# Mutating a minibinder against an HTH cro/C1-type domain-containing protein

The target was an HTH cro/C1-type domain-containing protein.

Target sequence: MEMYNPPHPGEVIKGLWLKPANISITEAAKALAVSRKTLSKIINGNGSVTPEMAVRLSIALGGSAESWIGHQVTYDLWQIKQYKHELGVNVLKVA

Starting binder: HRRKLKIMVMTREELREFLSSVEILSKKREGDVVIYRFRSDGKYFQLYAKRRGDRILVMILQQ

Co-folded model of the target and the binder:
Amino acid sequence: MEMYNPPHPGEVIKGLWLKPANISITEAAKALAVSRKTLSKIINGNGSVTPEMAVRLSIALGGSAESWIGHQVTYDLWQIKQYKHELGVNVLKVA
Amino acid sequence: HRRKLKIMVMTREELREFLSSVEILSKKREGDVVIYRFRSDGKYFQLYAKRRGDRILVMILQQ
Repeated sequence: MEMYNPPHPGEVIKGLWLKPANISITEAAKALAVSRKTLSKIINGNGSVTPEMAVRLSIALGGSAESWIGHQVTYDLWQIKQYKHELGVNVLKVA
Repeated sequence: HRRKLKIMVMTREELREFLSSVEILSKKREGDVVIYRFRSDGKYFQLYAKRRGDRILVMILQQ
């Protein structure tokens, strides 16, 4: 089933990991070995979960790096699909 | 782009009863999170569920 307007992975991290455990962005950034600024961007929807960040998240929070990447890809695809017909891409006839 | 988000804690039984009371459109597992899309009272929602011990952390988004 395709997702409809999925949340940015930062909302998932905050809503299901940080807020329920009363963990601050500062504490989480320390555990992830990144700057508070880097993590804050992700939490606020202004940064992406890169493959490296996905590995860091899997170590610190659990799950797999692939699953963390999945949240990001699902979000990104929805955003791009809202303007896909403006991309100017044509069908390539290969058959 | 901002939408209302509700976070709550449920037992497994409470989640089961809630999901039985709405029209489930899809279910997907993404790592430690199970995602449901559902319709209730003519509105569309997403529910993100994650286990925390003997409870379920639930995040609900309206769209």

All structures and effects on binding were computed, not measured, and reflect a structure prediction model's assessment of the interface.

## Design 1: Y48->F

Binder Y48, on strand 4, lay against target P7 and V12. Removing its hydroxyl was predicted to weaken binding. The binder shifted, F48 met target L16 instead, and hydrogen bonds from binder R3, G31 and K50 to target N5, S67 and L16 disappeared. The loss may have reflected this shift more than a need for the hydroxyl itself.

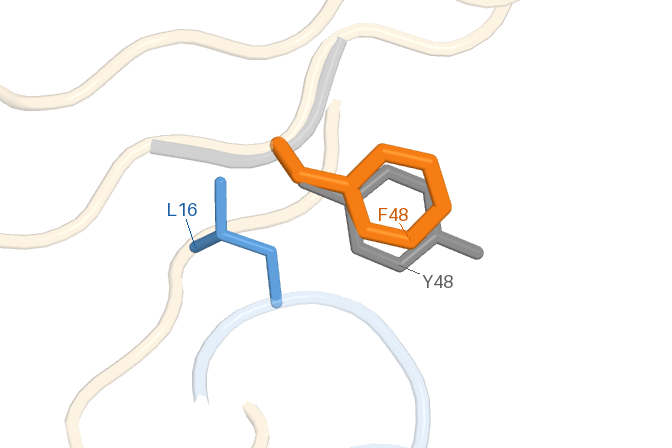
Y48->F near target L16, with the old binder overlaid on the new pose (old side chain gray, new orange, target blue). Only one of the repeated predictions is pictured each time, with dashes for its possible hydrogen bonds; some don't hold up in repeat predictions, and the text doesn't count them.

## Design 2: E30->D

On binder strand 2, E30 rested against the target helix carrying G70 and H71. With aspartate, the modelled interface deteriorated. D30 hydrogen-bonded to target S67 instead. Since the charge was preserved, glutamate's extra reach probably mattered.

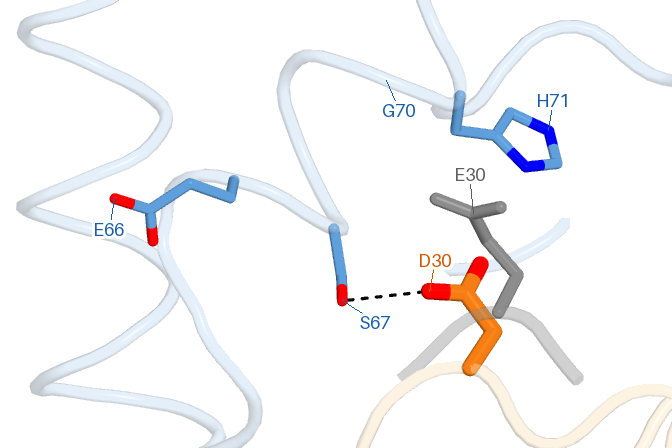
E30->D beside target E66, S67, G70 and H71.

## Design 3: R3->H

Binder loop residue R3 hydrogen-bonded to the backbone of target N5 and P6. Histidine was predicted to weaken binding. H3 made a backbone-to-backbone hydrogen bond with target S64 instead, while binder K50 lost its bond to target L16. Arginine's long, donor-rich side chain likely suited the exposed target backbone better.

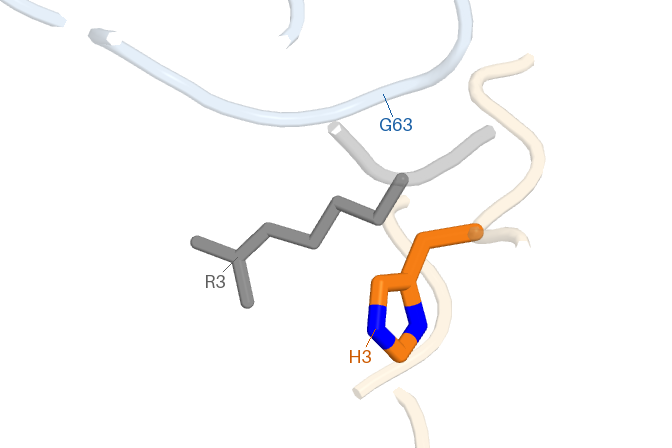
R3->H near target G63, with the old binder overlaid on the new pose.

## Design 4: L57->T

Binder L57, on strand 5, touched target L16 and P20. The modelled interface improved with threonine, and this design became the incumbent. T57 kept both partners, although binder R37 left target Y4 and binder K50 lost its hydrogen bond to target L16. A compact, β-branched residue may have suited the strand, but the contacts alone did not explain the gain.

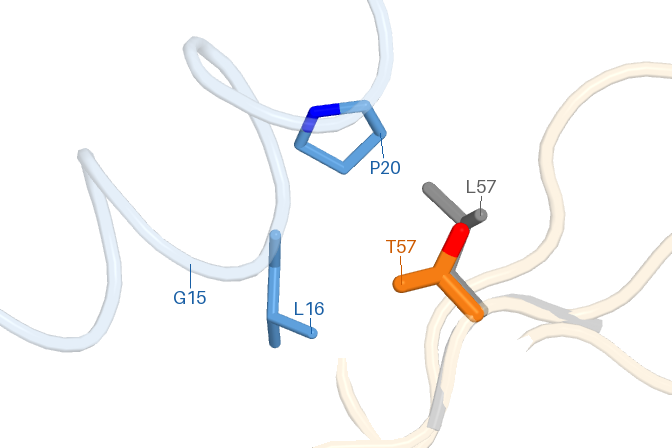
L57->T beside target G15, L16 and P20.

## Design 5: V58->L

The neighbouring binder residue, V58, only grazed target L16. Leucine left predicted binding essentially unchanged and was not kept. L58 remained just as peripheral, probably explaining the tolerance, though binder M59 gained contact with target P7.

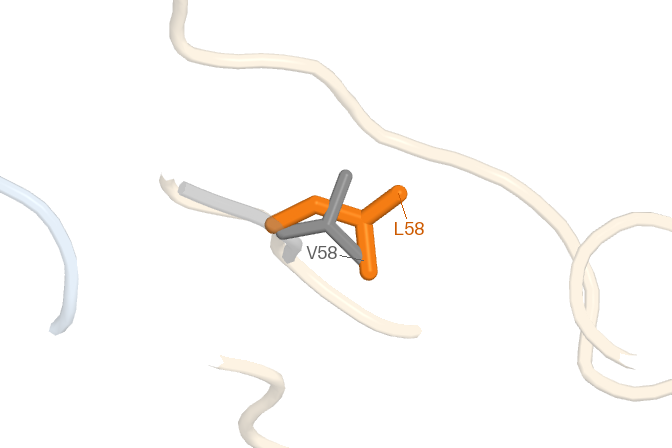
V58->L, with no target residue close enough to show.

## Design 6: K28->F

Binder K28, on strand 2, leaned on target M1. With phenylalanine the modelled interface held level, so the incumbent stayed. The ring covered target M1 and M3, and binder R37 regained target Y4, but binder G31 lost its backbone hydrogen bond to target S67. These changes may have cancelled out.

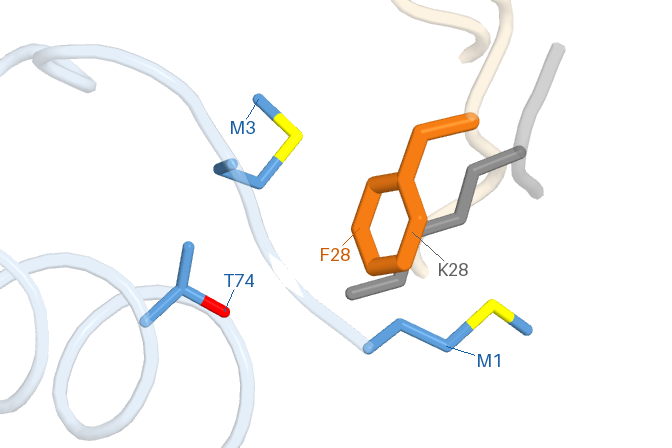
K28->F beside target M1, M3 and T74.

## Design 7: Y48->R

Arginine replaced the binder's Y48 ring, which contacted target P7 and V12. The mutation was predicted to weaken binding greatly. The binder adopted another pose, with R48 against target L16 and W17 and hydrogen-bonded to the L16 backbone. A flexible cation was probably a poor substitute for a ring on this nonpolar patch.

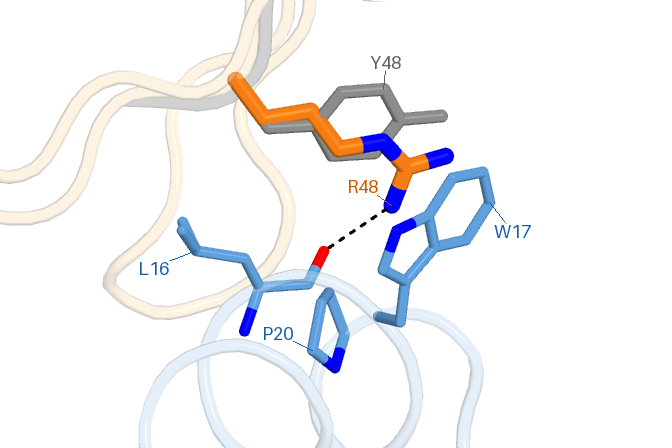
Y48->R near target L16, W17 and P20, with the old binder overlaid on the new pose.

## Design 8: Y48->D

The same binder tyrosine, beside target P7 and V12, became aspartate. The modelled interface deteriorated severely, and the binder could not be placed reliably. Aspartate likely removed the ring's packing while introducing a charge that was costly to bury.

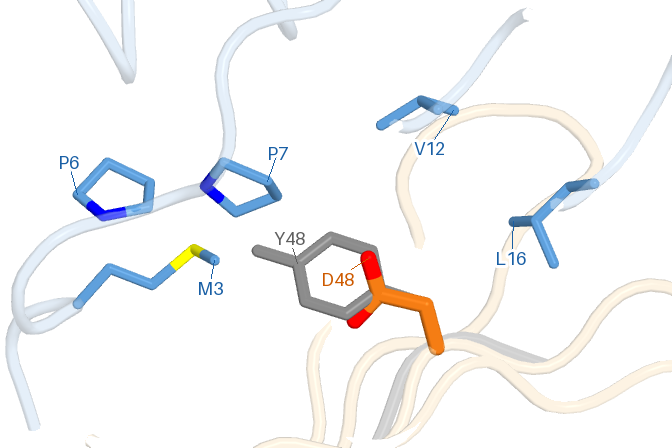
Y48->D with target M3, P6, P7, V12 and L16.

## Design 9: D32->G

In a binder loop, D32 hydrogen-bonded to the backbone of target G63. Glycine was predicted to weaken binding. G32 made no consistent contact, and binder V33 lost target H71. Removing the side chain probably left the loop more flexible and less anchored.

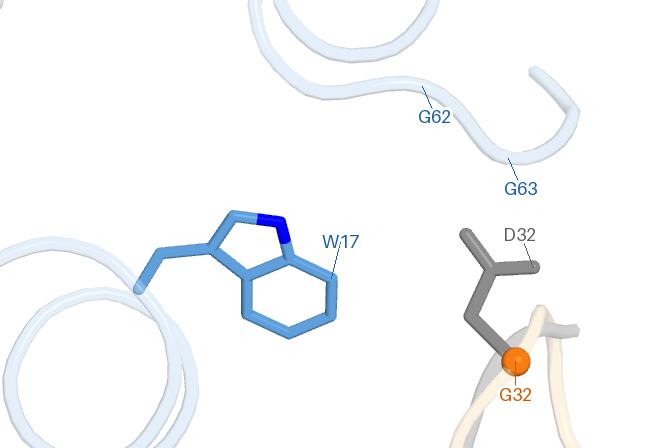
D32->G near target W17, G62 and G63.

## Design 10: K27->E

Binder K27, on strand 2, only brushed target M1. Reversing its charge made little difference to predicted binding, and lysine stayed. E27 had no lasting target partner, suggesting that the position lay outside the working interface.

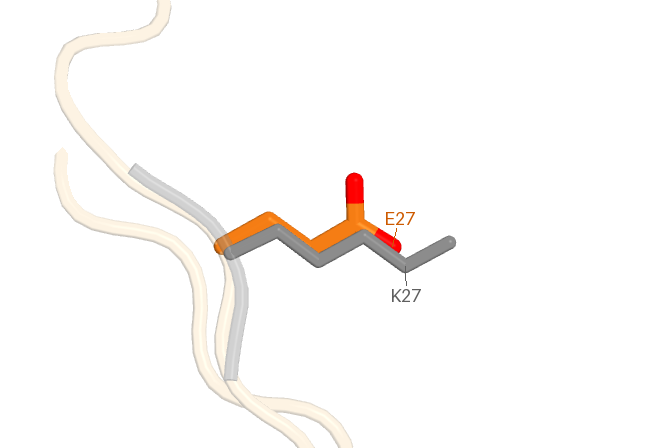
K27->E, with no target residue within drawing range.

## Design 11: M59->K

On binder strand 5, M59 sat against target E11 and V12. Lysine caused the modelled interface to deteriorate sharply. No dependable binding arrangement emerged. Despite the nearby target glutamate, the site apparently needed methionine's nonpolar surface more than a complementary charge.

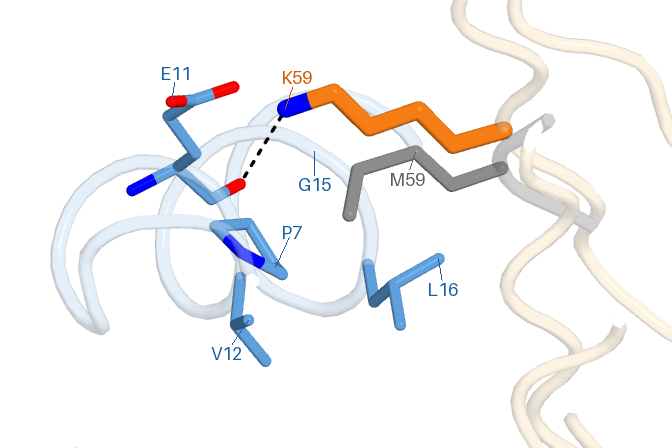
M59->K with target P7, E11, V12, G15 and L16.

## Design 12: T57->M

The incumbent's T57 contacted target L16 and P20. Methionine here was predicted to weaken binding. M57 reached the same residues, but binder R52 no longer rested on target P20. Together with the leucine result, this suggested that the site preferred a compact side chain.

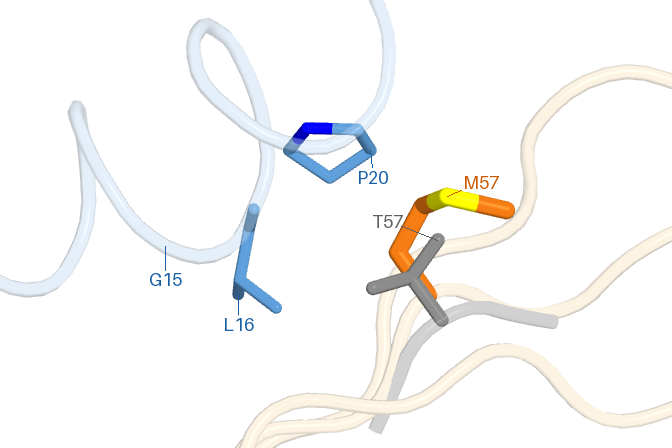
T57->M beside target G15, L16 and P20.

## Design 13: D32->L

Leucine replaced binder D32, the hydrogen-bond partner of the target G63 backbone. The mutation was predicted to strengthen binding and joined T57 in the incumbent. L32 nestled against target W17, G62 and G63. Binder E30 gained a backbone hydrogen bond to target H71 and binder M59 reached target P7, while binder G31 lost its bond to target S67. Nonpolar contact with the tryptophan plausibly outweighed the lost polar anchor, whereas glycine had offered nothing in exchange.

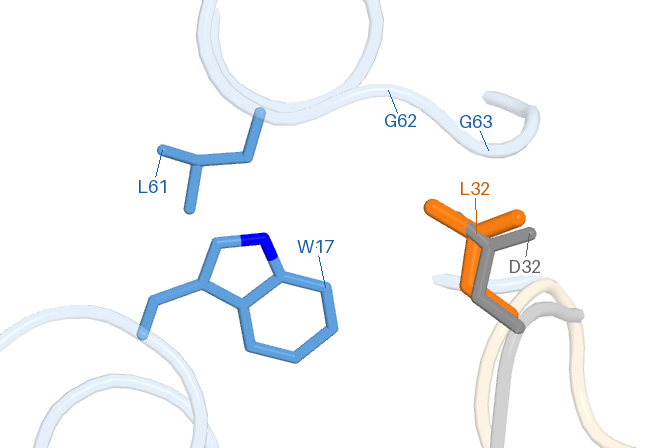
D32->L beside target W17, L61, G62 and G63.

## Design 14: V33->L

Binder V33, on strand 3, bridged target L16, W17 and H71. When it was enlarged to leucine, the modelled interface deteriorated. L33 kept L16 and W17 but lost H71, and binder E30 detached from target G70 and H71. The extra bulk may have pushed this edge of the sheet off the target helix.

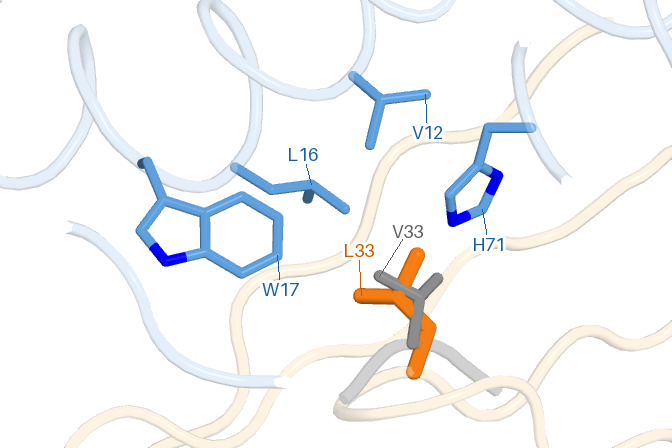
V33->L among target V12, L16, W17 and H71.

## Design 15: E30->K

Binder E30 lay along target G70 and H71, with its backbone hydrogen-bonded to H71. Lysine was predicted to weaken binding substantially. K30 touched target P20 instead, and binder R52 lost target A21. The longer, positive side chain seemed incompatible with glutamate's seat on the helix.

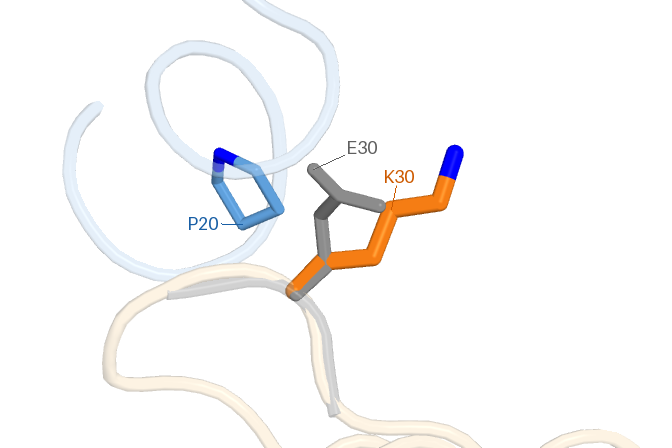
E30->K near target P20, with the old binder overlaid on the new pose.

## Design 16: Y48->F

In the incumbent, now carrying L32 and T57, binder Y48 touched target P7. This time phenylalanine left the modelled interface about the same, and it was not adopted. F48 contacted target P7 and V12, while binder M59 traded target P7 for L16. The ring apparently sufficed here, so the cost of removing the hydroxyl seemed to depend on the surrounding sequence.

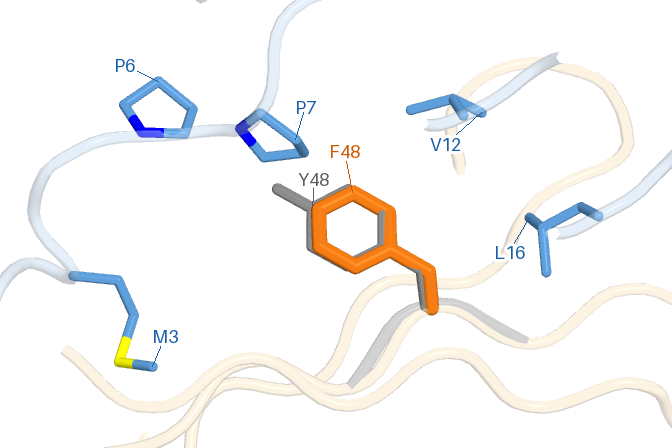
Y48->F with target M3, P6, P7, V12 and L16.

## Design 17: E30->D

Binder E30, against target G70 and H71 and now backbone-bonded to the latter, was shortened to aspartate. Again the mutation was predicted to weaken binding. D30 hydrogen-bonded to target S67 through both backbone and side chain, and binder V33 lost target H71. Bonding to S67 appeared to be poor compensation for leaving H71.

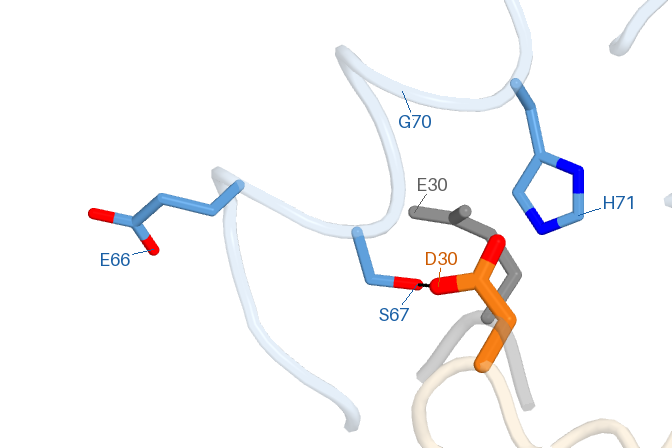
E30->D near target E66, S67, G70 and H71.

## Design 18: M59->E

Binder M59 spanned target P7, E11 and V12. With glutamate, the modelled interface deteriorated drastically. E59 retained only target E11, bringing negative charges together. Binder K4 formed a salt bridge with that E11 but also approached the like charges of target K14 and K19. Repulsion probably contributed, though the lysine result pointed to lost nonpolar packing as a shared cause.

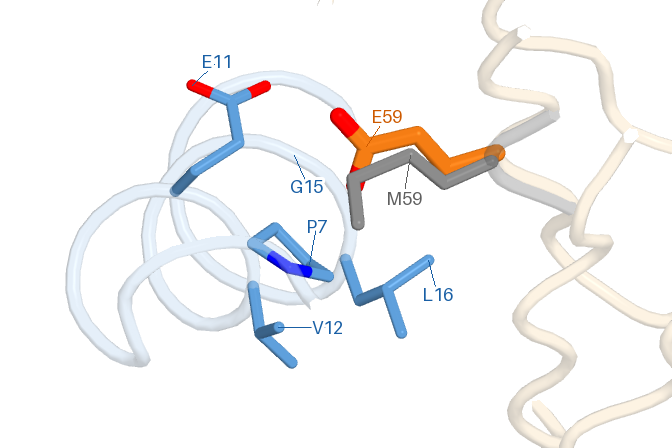
M59->E with target P7, E11, V12, G15 and L16.

## Design 19: K27->R

Binder K27 had no persistent target contact in the incumbent. Predicted binding was much the same with arginine, which was not retained. R27 likewise found no regular partner, consistent with this position's tolerance of glutamate.

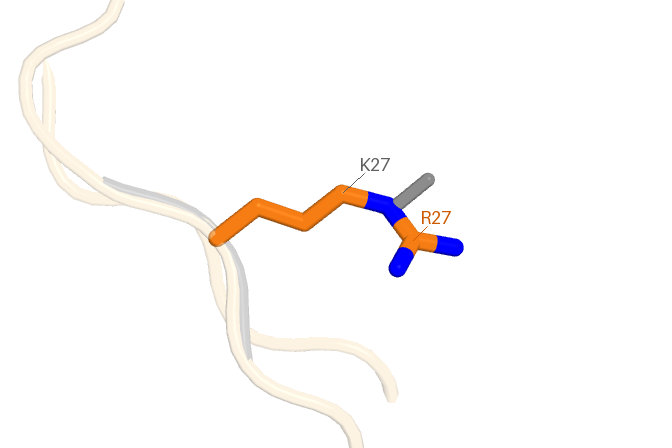
K27->R, with no target residue near enough to draw.

## The final design and what the target favored

The best design was design 13, carrying D32->L and L57->T. Together these mutations were predicted to strengthen binding greatly over the start, and the interface was modelled with confidence.

Final binder: HRRKLKIMVMTREELREFLSSVEILSKKREGLVVIYRFRSDGKYFQLYAKRRGDRITVMILQQ

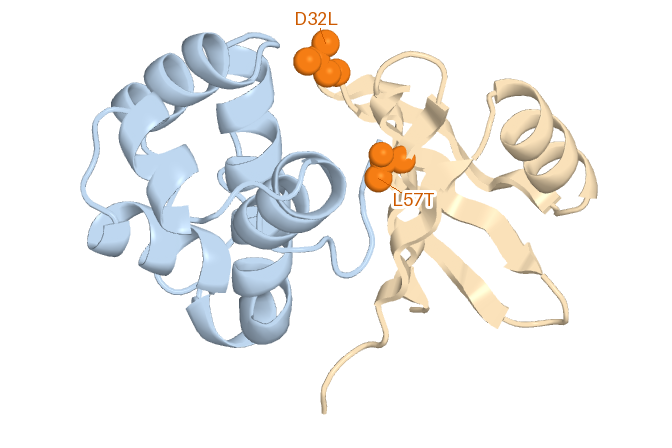
The final complex, with the target pale blue, the binder pale orange and the mutated side chains L32 and T57 as orange spheres.

The predictions favored a binder sheet presenting uncharged side chains to target P7, V12, L16, W17 and P20. On the binder, that meant an aromatic ring at 48, most reliably tyrosine, methionine at 59, and compact, β-branched V33 and T57. Leucine at binder loop position 32 extended this surface across target W17, G62 and G63.

Around that centre, the predictions favored polar residues with enough reach: binder R3 for the target backbone at N5, and binder E30 for target G70 and H71. They disfavored either charge at binder 48 or 59, the larger side chains tried at 33 and 57, glycine at 32, histidine at 3, and shortening or charge reversal at 30. The substitutions tried at binder 27, 28 and 58 were tolerated but brought no predicted gain.